Researcher: What surface does this nanobody cover on its target, a short-chain dehydrogenase from Thermoproteaceae?

Modeller: Mostly loops: a glycine-rich stretch, a neighboring pair of arginines and an aromatic patch. All structures and binding effects here are computed, not measured.

Researcher: I number each chain sequentially, without an antibody scheme.

The target is: MGRVALVTGASSGLGKGLARELAVKGYDLVLVGRRREALEELAGELKGKYNVDAWAIDQDLSDLGKVSELVGKVKNLGVKVNVLVNNAGMGIYGPLSELNETDIVRVVNLNYIAPILLIKGFLGDLAGERGCVVNVTSLAAHIPVPWFGIYTSTKAALANITDALRIELKPLGIRVIGVYPGYMRTNFHNNTIVSSTALRARGSPMGPVMGIL

The starting binder is: EVQLQASGGGLVQAGGSLRLSCAASGRTSSAVVYAWFRQAPGKEREFVTAIILFDGSTSYTDSVKGRFTISRDNAKNTVYLEMNSLKPEDTAVYYCATNTAVEFDTIDGPEEYKYWGQGTQVTVSS

Computed backbone of the complex, before any changes:
């Protein structure tokens, strides 16, 4: 296959599921996260089940120097990234006075800055007829909740830059999609909240996102 | 500064059920995630399940999917593990753990958790 998708936060949850769905569609996978063994297990599964290539790269994207290293490592594979899935994320919760300062910085880096730096680092690869960026955001981005402000601010910032980049990158042939996991879970388990958010972000539910890819 | 107390363990026959409780006290307001881990004699501590408190999302290790359910009661600062269809290989000391922050794709790593309770023994006889 000549199509390559890079998925961050790929070792569990939504990222693992997205990686599987991309493999079903014939994408080769670059799987990124901090847990090498879990990523290698997934890579083996994808190669065995779907006859695609898959690479596991352990990298801590909450450390911004490691984001630059990741871009270099992927370039050294000799592949062109056609789909970038920014799924890695970190939650934080509690009264501001009780939060660890290092964790605050890590949450901002992982949830907001790293996605931007990865888009920038792969911009040349993404340019073209089929380049796609998928940013996993959160419905919580729109609701300020006490003790949650750090997390919700990072997701609001990501949602905002996603919308801006959709406009900016369209002339380069790059599609930019925001995905709202809470919306999808609500839609799957409770069919009552879905339609207004889904209509605004038609590619947000996993099925429509996979259809576009 | 968070104290966790796991309870509800005991001896049960294969196919039976147990409910474990993890009661939190101290600075409980700062928990983003609760997890259960277990450790059989001579083995490393392994992930069982976790719940992220702000959206209720859950993760399970494959060997317990469909049999175990994690849930929470915010009013009591308590997290539960409902264990059904128990097997002898579920025999272990069960620990609950929490943290103020969690990276979602490594939620199953014990290093993600700063606060740990004392364990409760679960023994499943054949």

The first mutant has valine in place of Arg27, tyrosine in place of Phe104 and glycine in place of Thr106. Is it a better binder?

Modeller: Arg27 touches target Glu98, Phe104 lies against target Gly89 to Gly91 and Tyr151, and Thr106 hydrogen-bonds to target Arg34. The mutant is predicted to be poorer. Tyr104 keeps the packing but loses a backbone hydrogen bond to target Ser12, and Gly106 loses the Arg34 bond; either could matter.

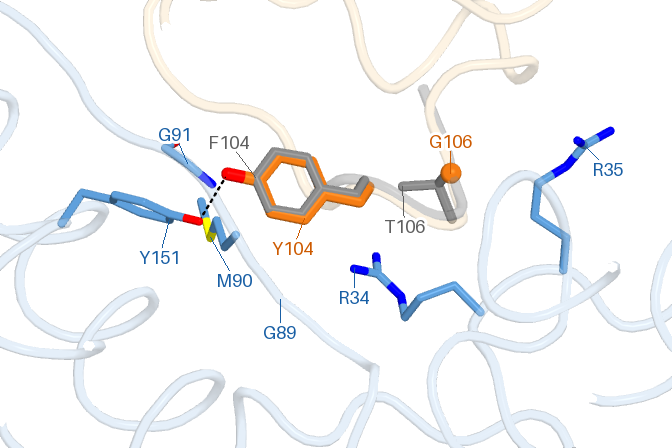
Tyrosine in place of Phe104 and glycine in place of Thr106 near target Tyr151 and Arg34, with old side chains gray, new ones orange and target residues blue. Here and below, any dashes link polar atoms that lie close in one sampled model; only those that persist from model to model count as bonds in the text.

Researcher: Does it stick better with tyrosine in place of Ser29, tryptophan in place of Val32 and threonine in place of Asp105?

Modeller: Ser29 meets target Trp147, Val32 meets target Ile92 and Tyr93, and Asp105 hydrogen-bonds to target Ser11 and Ser12. Predicted binding is far worse, with no reliable pose. Added bulk or disrupted hydrogen bonds might be responsible.

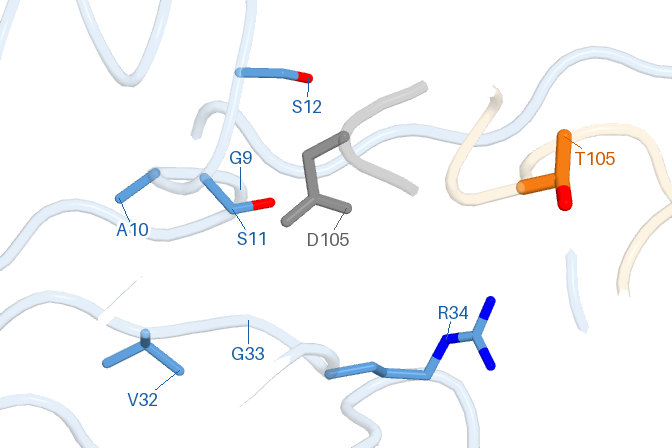
Threonine in place of Asp105, overlaid on the earlier pose near target Ser11 and Ser12.

Researcher: What's the verdict on leucine in place of Ser29 and glutamate in place of Lys114?

Modeller: Ser29 rests on target Trp147, while Lys114 has no stable contact. Very unfavorable: much weaker predicted binding. The binder's placement is uncertain, so contacts offer no explanation.

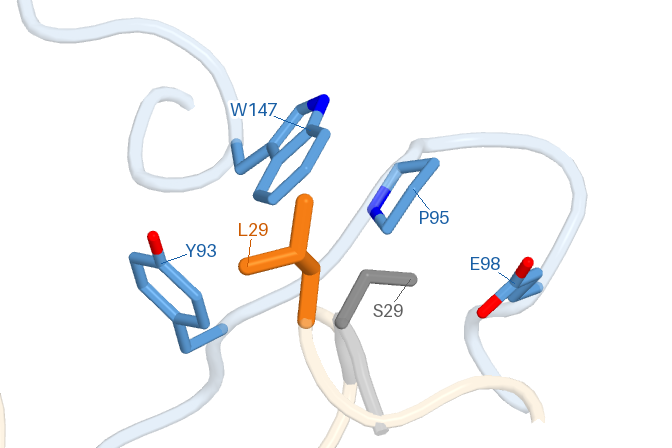
Leucine in place of Ser29, overlaid on the earlier pose near target Trp147.

Researcher: What do glycine in place of Ser29, aspartate in place of Glu103 and tyrosine in place of Phe104 do to affinity?

Modeller: Besides the Ser29 and Phe104 contacts, this involves Glu103, which forms salt bridges with target Arg34 and Arg106 near target Asp60. Predicted affinity falls sharply, without a dependable pose. Perhaps the shorter aspartate reaches those arginines poorly.

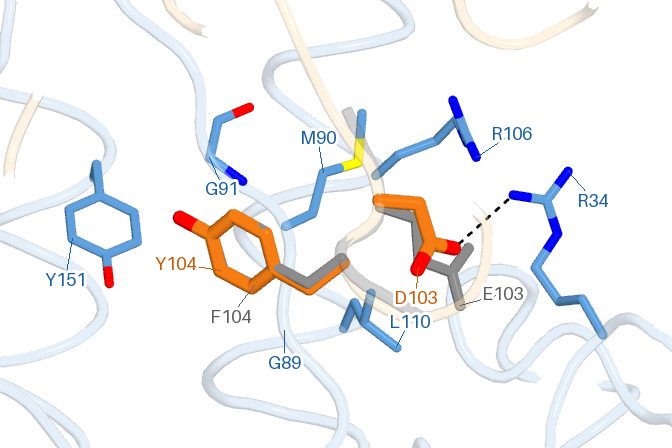
Aspartate in place of Glu103 and tyrosine in place of Phe104, near target Arg34 and Tyr151.

Researcher: Do tyrosine in place of Val102, serine in place of Phe104, and glutamine in place of both Asp105 and Glu112 make a better binder?

Modeller: In this CDR3 loop, Val102 and Phe104 bond backbone to backbone with target Gly91 and Gly89, Asp105 holds the target serines, and Glu112 pairs with target Arg34. No, a far worse one is predicted, with no trustworthy pose. Removing a ring and two charges plausibly unseats the loop.

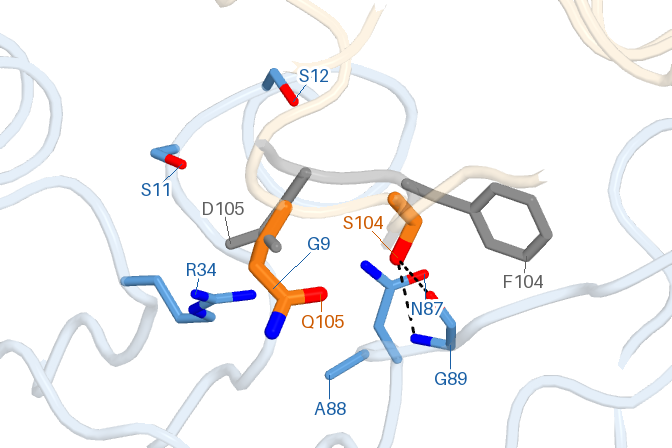
Serine in place of Phe104 and glutamine in place of Asp105, near target Gly89 and Ser11.

Researcher: In CDR2, does proline in place of Phe54, phenylalanine in place of Asp55 and proline in place of Ser57 beat the start?

Modeller: Phe54 touches target Gly91, Phe148 and Tyr151; the others have no lasting contact. Yes, it is the better predicted binder, and becomes the best design so far. The pose shifts: Pro54 meets target Tyr93 and Phe148, Phe55 joins it on Phe148, and Pro57 stays free. Nonpolar rings probably suit this aromatic patch, though no change is isolated.

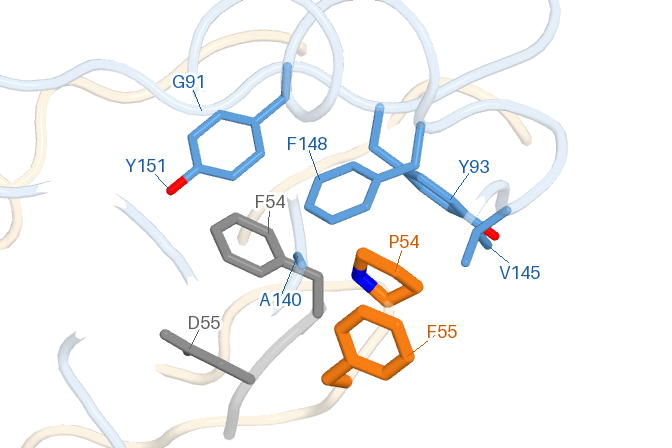
Proline in place of Phe54 and phenylalanine in place of Asp55, near target Tyr93 and Phe148.

Researcher: From there, do histidine in place of Pro54 and tyrosine in place of Phe104 help it stick?

Modeller: Pro54 sits on target Tyr93 and Phe148, and Phe104 still on Gly89 to Gly91 and Tyr151. No, modelled binding is much worse. His54 and Tyr104 gain hydrogen bonds to target Tyr93 and Tyr151 respectively, but His54 leaves Phe148. Both sites may prefer nonpolar packing.

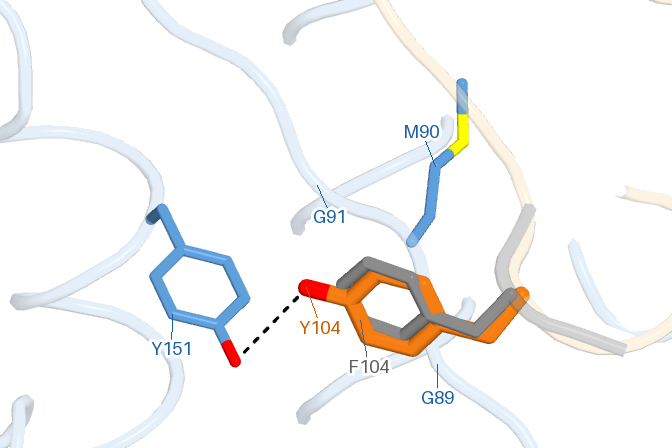
Tyrosine in place of Phe104, beside target Met90 and Tyr151.

Researcher: And the verdict on glycine in place of Ser29, proline in place of Ala31, valine in place of Pro54 and lysine in place of Glu111?

Modeller: Ser29 now touches target Pro95 and Trp147 and hydrogen-bonds to Glu98. Pro54 has its aromatic partners, while Ala31 and Glu111 graze target Tyr93 and Arg35 respectively. Strongly unfavorable, by prediction. The pose moves, Gly29 gives up the serine's hold, and Val54 loses target Tyr93. Blame may be shared.

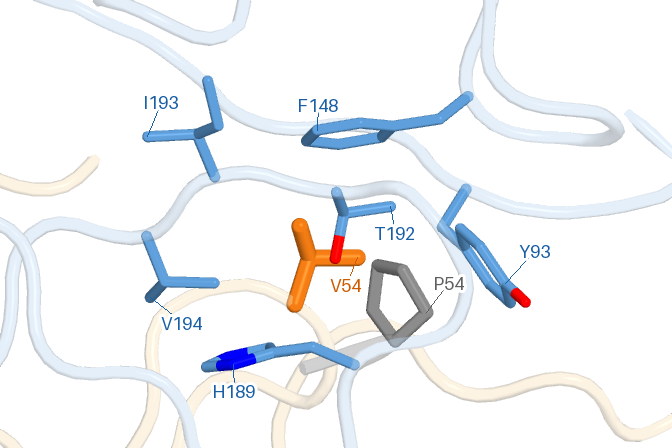
Valine in place of Pro54, near target Tyr93 and Phe148.

Researcher: How do phenylalanine in place of Ser29 and proline in place of Val32 affect affinity?

Modeller: Ser29 lies against target Pro95 and Trp147, Val32 against target Ile92 and Tyr93. Predicted affinity is about unchanged, so neither is kept. Phe29 only brushes target Glu98, but Pro32 adds target Gly91 and binder Ser30 reaches target Trp147, possibly compensating.

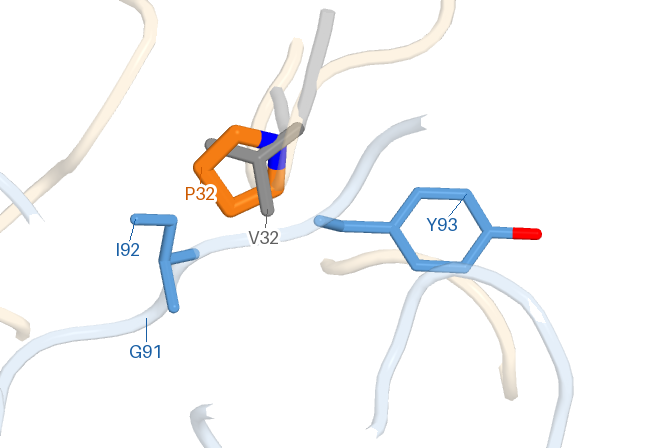
Proline in place of Val32, against target Gly91, Ile92 and Tyr93.

Researcher: Do isoleucine in place of Thr100 and arginine in place of Glu112 improve the binder?

Modeller: Thr100 hydrogen-bonds to target Asp103, and Glu112 forms a salt bridge with target Arg34. No, they make a worse one in the prediction. Ile100 makes only glancing contacts, and Arg112, despite bonding to Arg34's backbone, brings like charges together. Losing those complementary pairings likely costs binding.

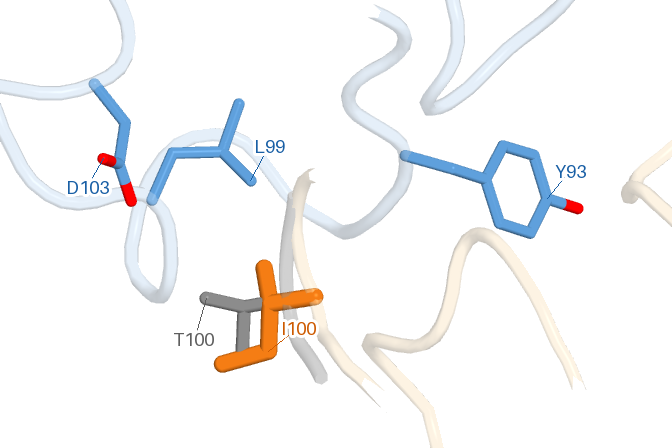
Isoleucine in place of Thr100, near target Tyr93, Leu99 and Asp103.

Researcher: Is the mutant with tyrosine in place of Asp108 and proline in place of Gly109 better than the best design so far?

Modeller: Asp108 pairs with target Arg35, which Gly109 just grazes. No, it is predicted to be poorer. Both new residues rest against Arg35, but the salt bridge goes, as do binder Asp105's backbone bonds to target Ser11 and Ser12. Packing apparently cannot repay that.

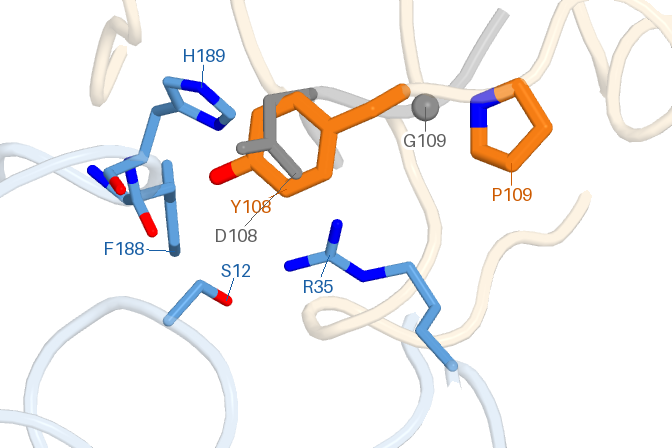
Tyrosine in place of Asp108 and proline in place of Gly109, near target Ser12 and Arg35.

Researcher: Does it stick better with isoleucine in place of Leu53 and histidine in place of Phe104?

Modeller: Leu53 touches target Tyr93, and Phe104 covers target Gly89 to Gly91 and Tyr151. No, computed binding worsens. Ile53 keeps its contact, whereas His104 loses Met90 and Gly91, making the smaller, more polar ring the likelier cause.

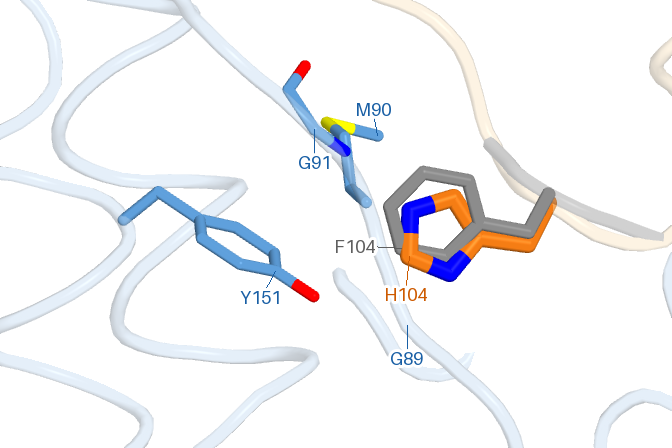
Histidine in place of Phe104, near target Met90, Gly91 and Tyr151.

Researcher: What's the verdict on just glycine in place of Ser29 and valine in place of Pro54?

Modeller: Ser29 contacts target Pro95, Glu98 and Trp147; Pro54 spans target Tyr93 and Phe148. Unfavorable: weaker predicted binding. Gly29 loses touch with the target and Val54 retains only Phe148; either loss could contribute.

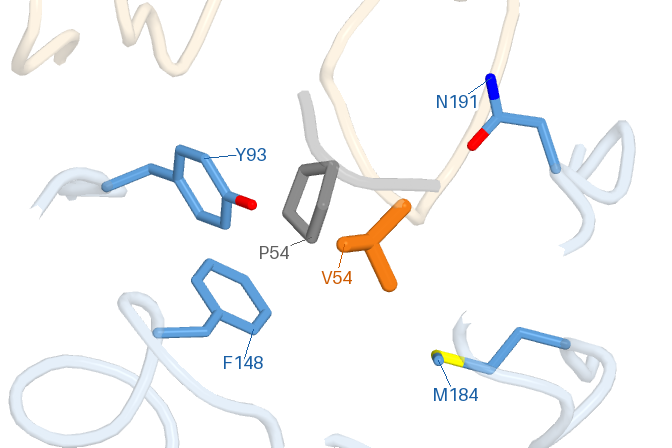
Valine in place of Pro54, beside target Tyr93 and Phe148.

Researcher: What does glycine in place of both Ser29 and Ser30 do to affinity?

Modeller: Ser29 has those same partners, and Ser30 skims the target around Tyr93 and Glu98. Expected affinity stays about level, and the changes are not kept. Gly29 bonds to target Glu98 through its backbone. Since glycine can be tolerated there, Val54 looks the likelier problem in the previous mutant.

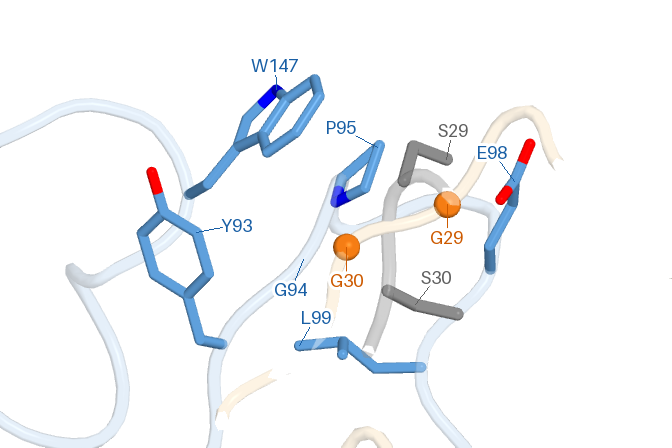
Glycine in place of Ser29 and Ser30, near target Pro95, Glu98 and Trp147.

Researcher: Do valine in place of Ala101 and tryptophan in place of Glu103 make a better binder?

Modeller: Ala101 touches target Asp103. Binder Glu103 touches target Leu110 and pairs with Arg34, but sits near the like-charged Asp60. Yes, the prediction improves, and both changes carry forward. Val101 adds target Met90 and Ile92, while Trp103 lies against target Arg34, Asp60, Ser62, Met90 and Leu110. Broader packing and relief from repulsion probably outweigh the lost salt bridge.

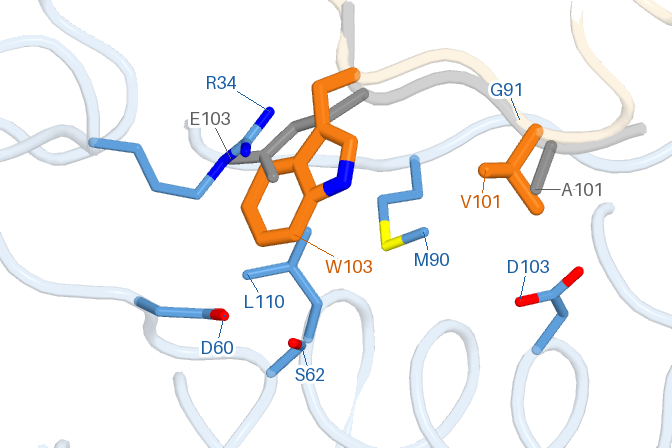
Valine in place of Ala101 and tryptophan in place of Glu103, near target Arg34, Asp60 and Met90.

Researcher: Is it better with valine in place of Ser30, tryptophan in place of Leu53, and alanine in place of both Thr106 and Gly109?

Modeller: Ser30 skims target Glu98, Leu53 touches target Tyr93, Thr106 hydrogen-bonds to target Arg34, and Gly109 grazes target Arg35. Yes, it is predicted to be better, and becomes the best design so far. Val30, Trp53 and Ala109 settle against Glu98, Tyr93 and Arg35 respectively, while Ala106 gives up the hydrogen bond. Closer packing may explain the combined gain.

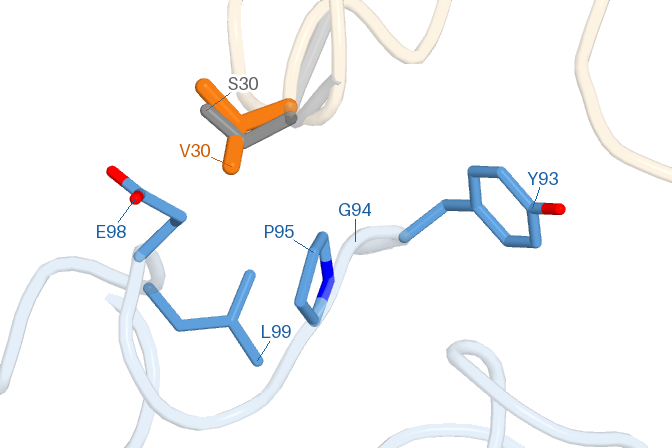
Valine in place of Ser30, near target Pro95 and Glu98.

Researcher: Do glutamate in place of Ser29, leucine in place of Pro54 and alanine in place of Val101 help it stick?

Modeller: Ser29 meets target Pro95 and Trp147, Pro54 target Tyr93 and Phe148, and Val101 target Met90, Ile92 and Asp103. No, predicted binding is far worse. Glu29 keeps its contacts, but Leu54 and binder Phe55 both leave Phe148, and Ala101 hardly reaches its partners. Proline may be holding CDR2 in a useful shape.

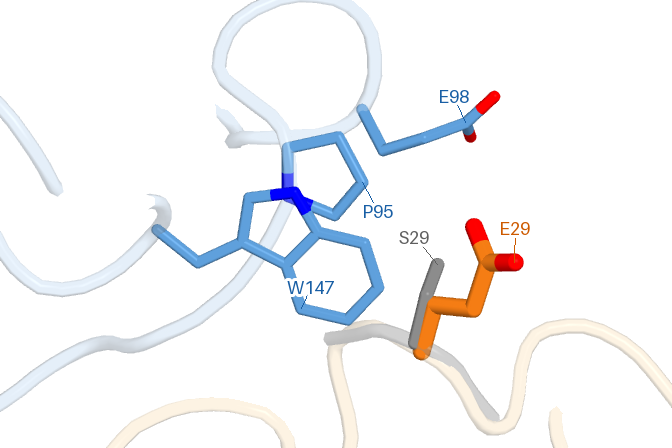
Glutamate in place of Ser29, near target Pro95, Glu98 and Trp147.

Researcher: What's the verdict on methionine in place of Ser29, phenylalanine in place of Val32 and valine in place of Ala109?

Modeller: Ser29 rests on target Pro95 and Trp147, Val32 on target Ile92 and Tyr93, and Ala109 on target Arg35. Very unfavorable: much weaker computed binding. Met29 disengages and Val109 keeps Arg35. Phe32 adds target Gly91 and Phe148, yet binder Phe55, Val101 and Val102 all lose packing, suggesting that the ring crowds them.

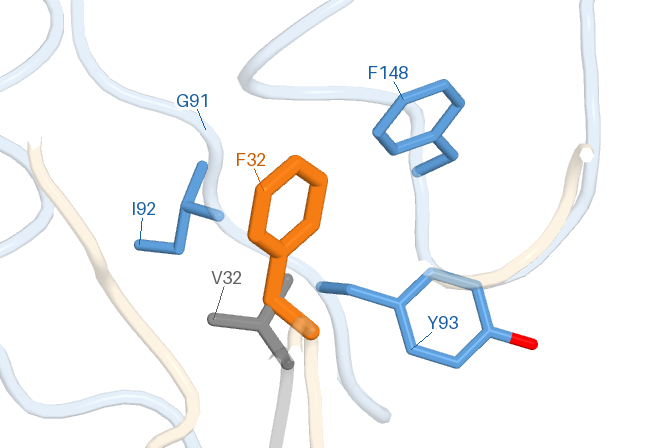
Phenylalanine in place of Val32, near target Gly91, Tyr93 and Phe148.

Researcher: Which design is best overall, and what does this target want?

Modeller: The one combining Val30, Trp53, Pro54, Phe55, Pro57, Val101, Trp103, Ala106 and Ala109. It has a confidently modelled interface and is predicted to bind far better than the start.

Its sequence is: EVQLQASGGGLVQAGGSLRLSCAASGRTSVAVVYAWFRQAPGKEREFVTAIIWPFGPTSYTDSVKGRFTISRDNAKNTVYLEMNSLKPEDTAVYYCATNTVVWFDAIDAPEEYKYWGQGTQVTVSS

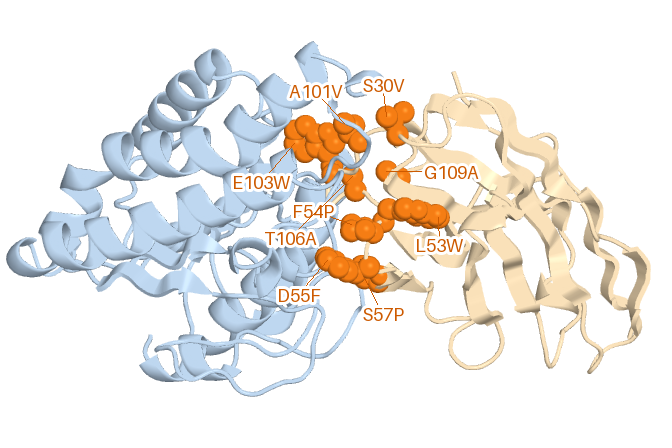
The final complex, with the target pale blue, the binder pale orange and side chains that differ from the start as orange spheres.

Modeller: The predictions favor a CDR3 with Val101 and Trp103 packed around target Met90, the backbones of Val102 and Phe104 bonded to target Gly91 and Gly89, and Asp105 holding target Ser11 and Ser12. Acidic side chains at binder 108 and 112 appear to suit target Arg35 and Arg34. In CDR2, they favor Trp53, Pro54 and Phe55 across target Tyr93 and Phe148.

They disfavor more polar residues at binder 104, replacing Pro54, large aromatics at binder 32 and positive charge facing target Arg34. Because changes always come in groups, these single-position preferences remain inferences.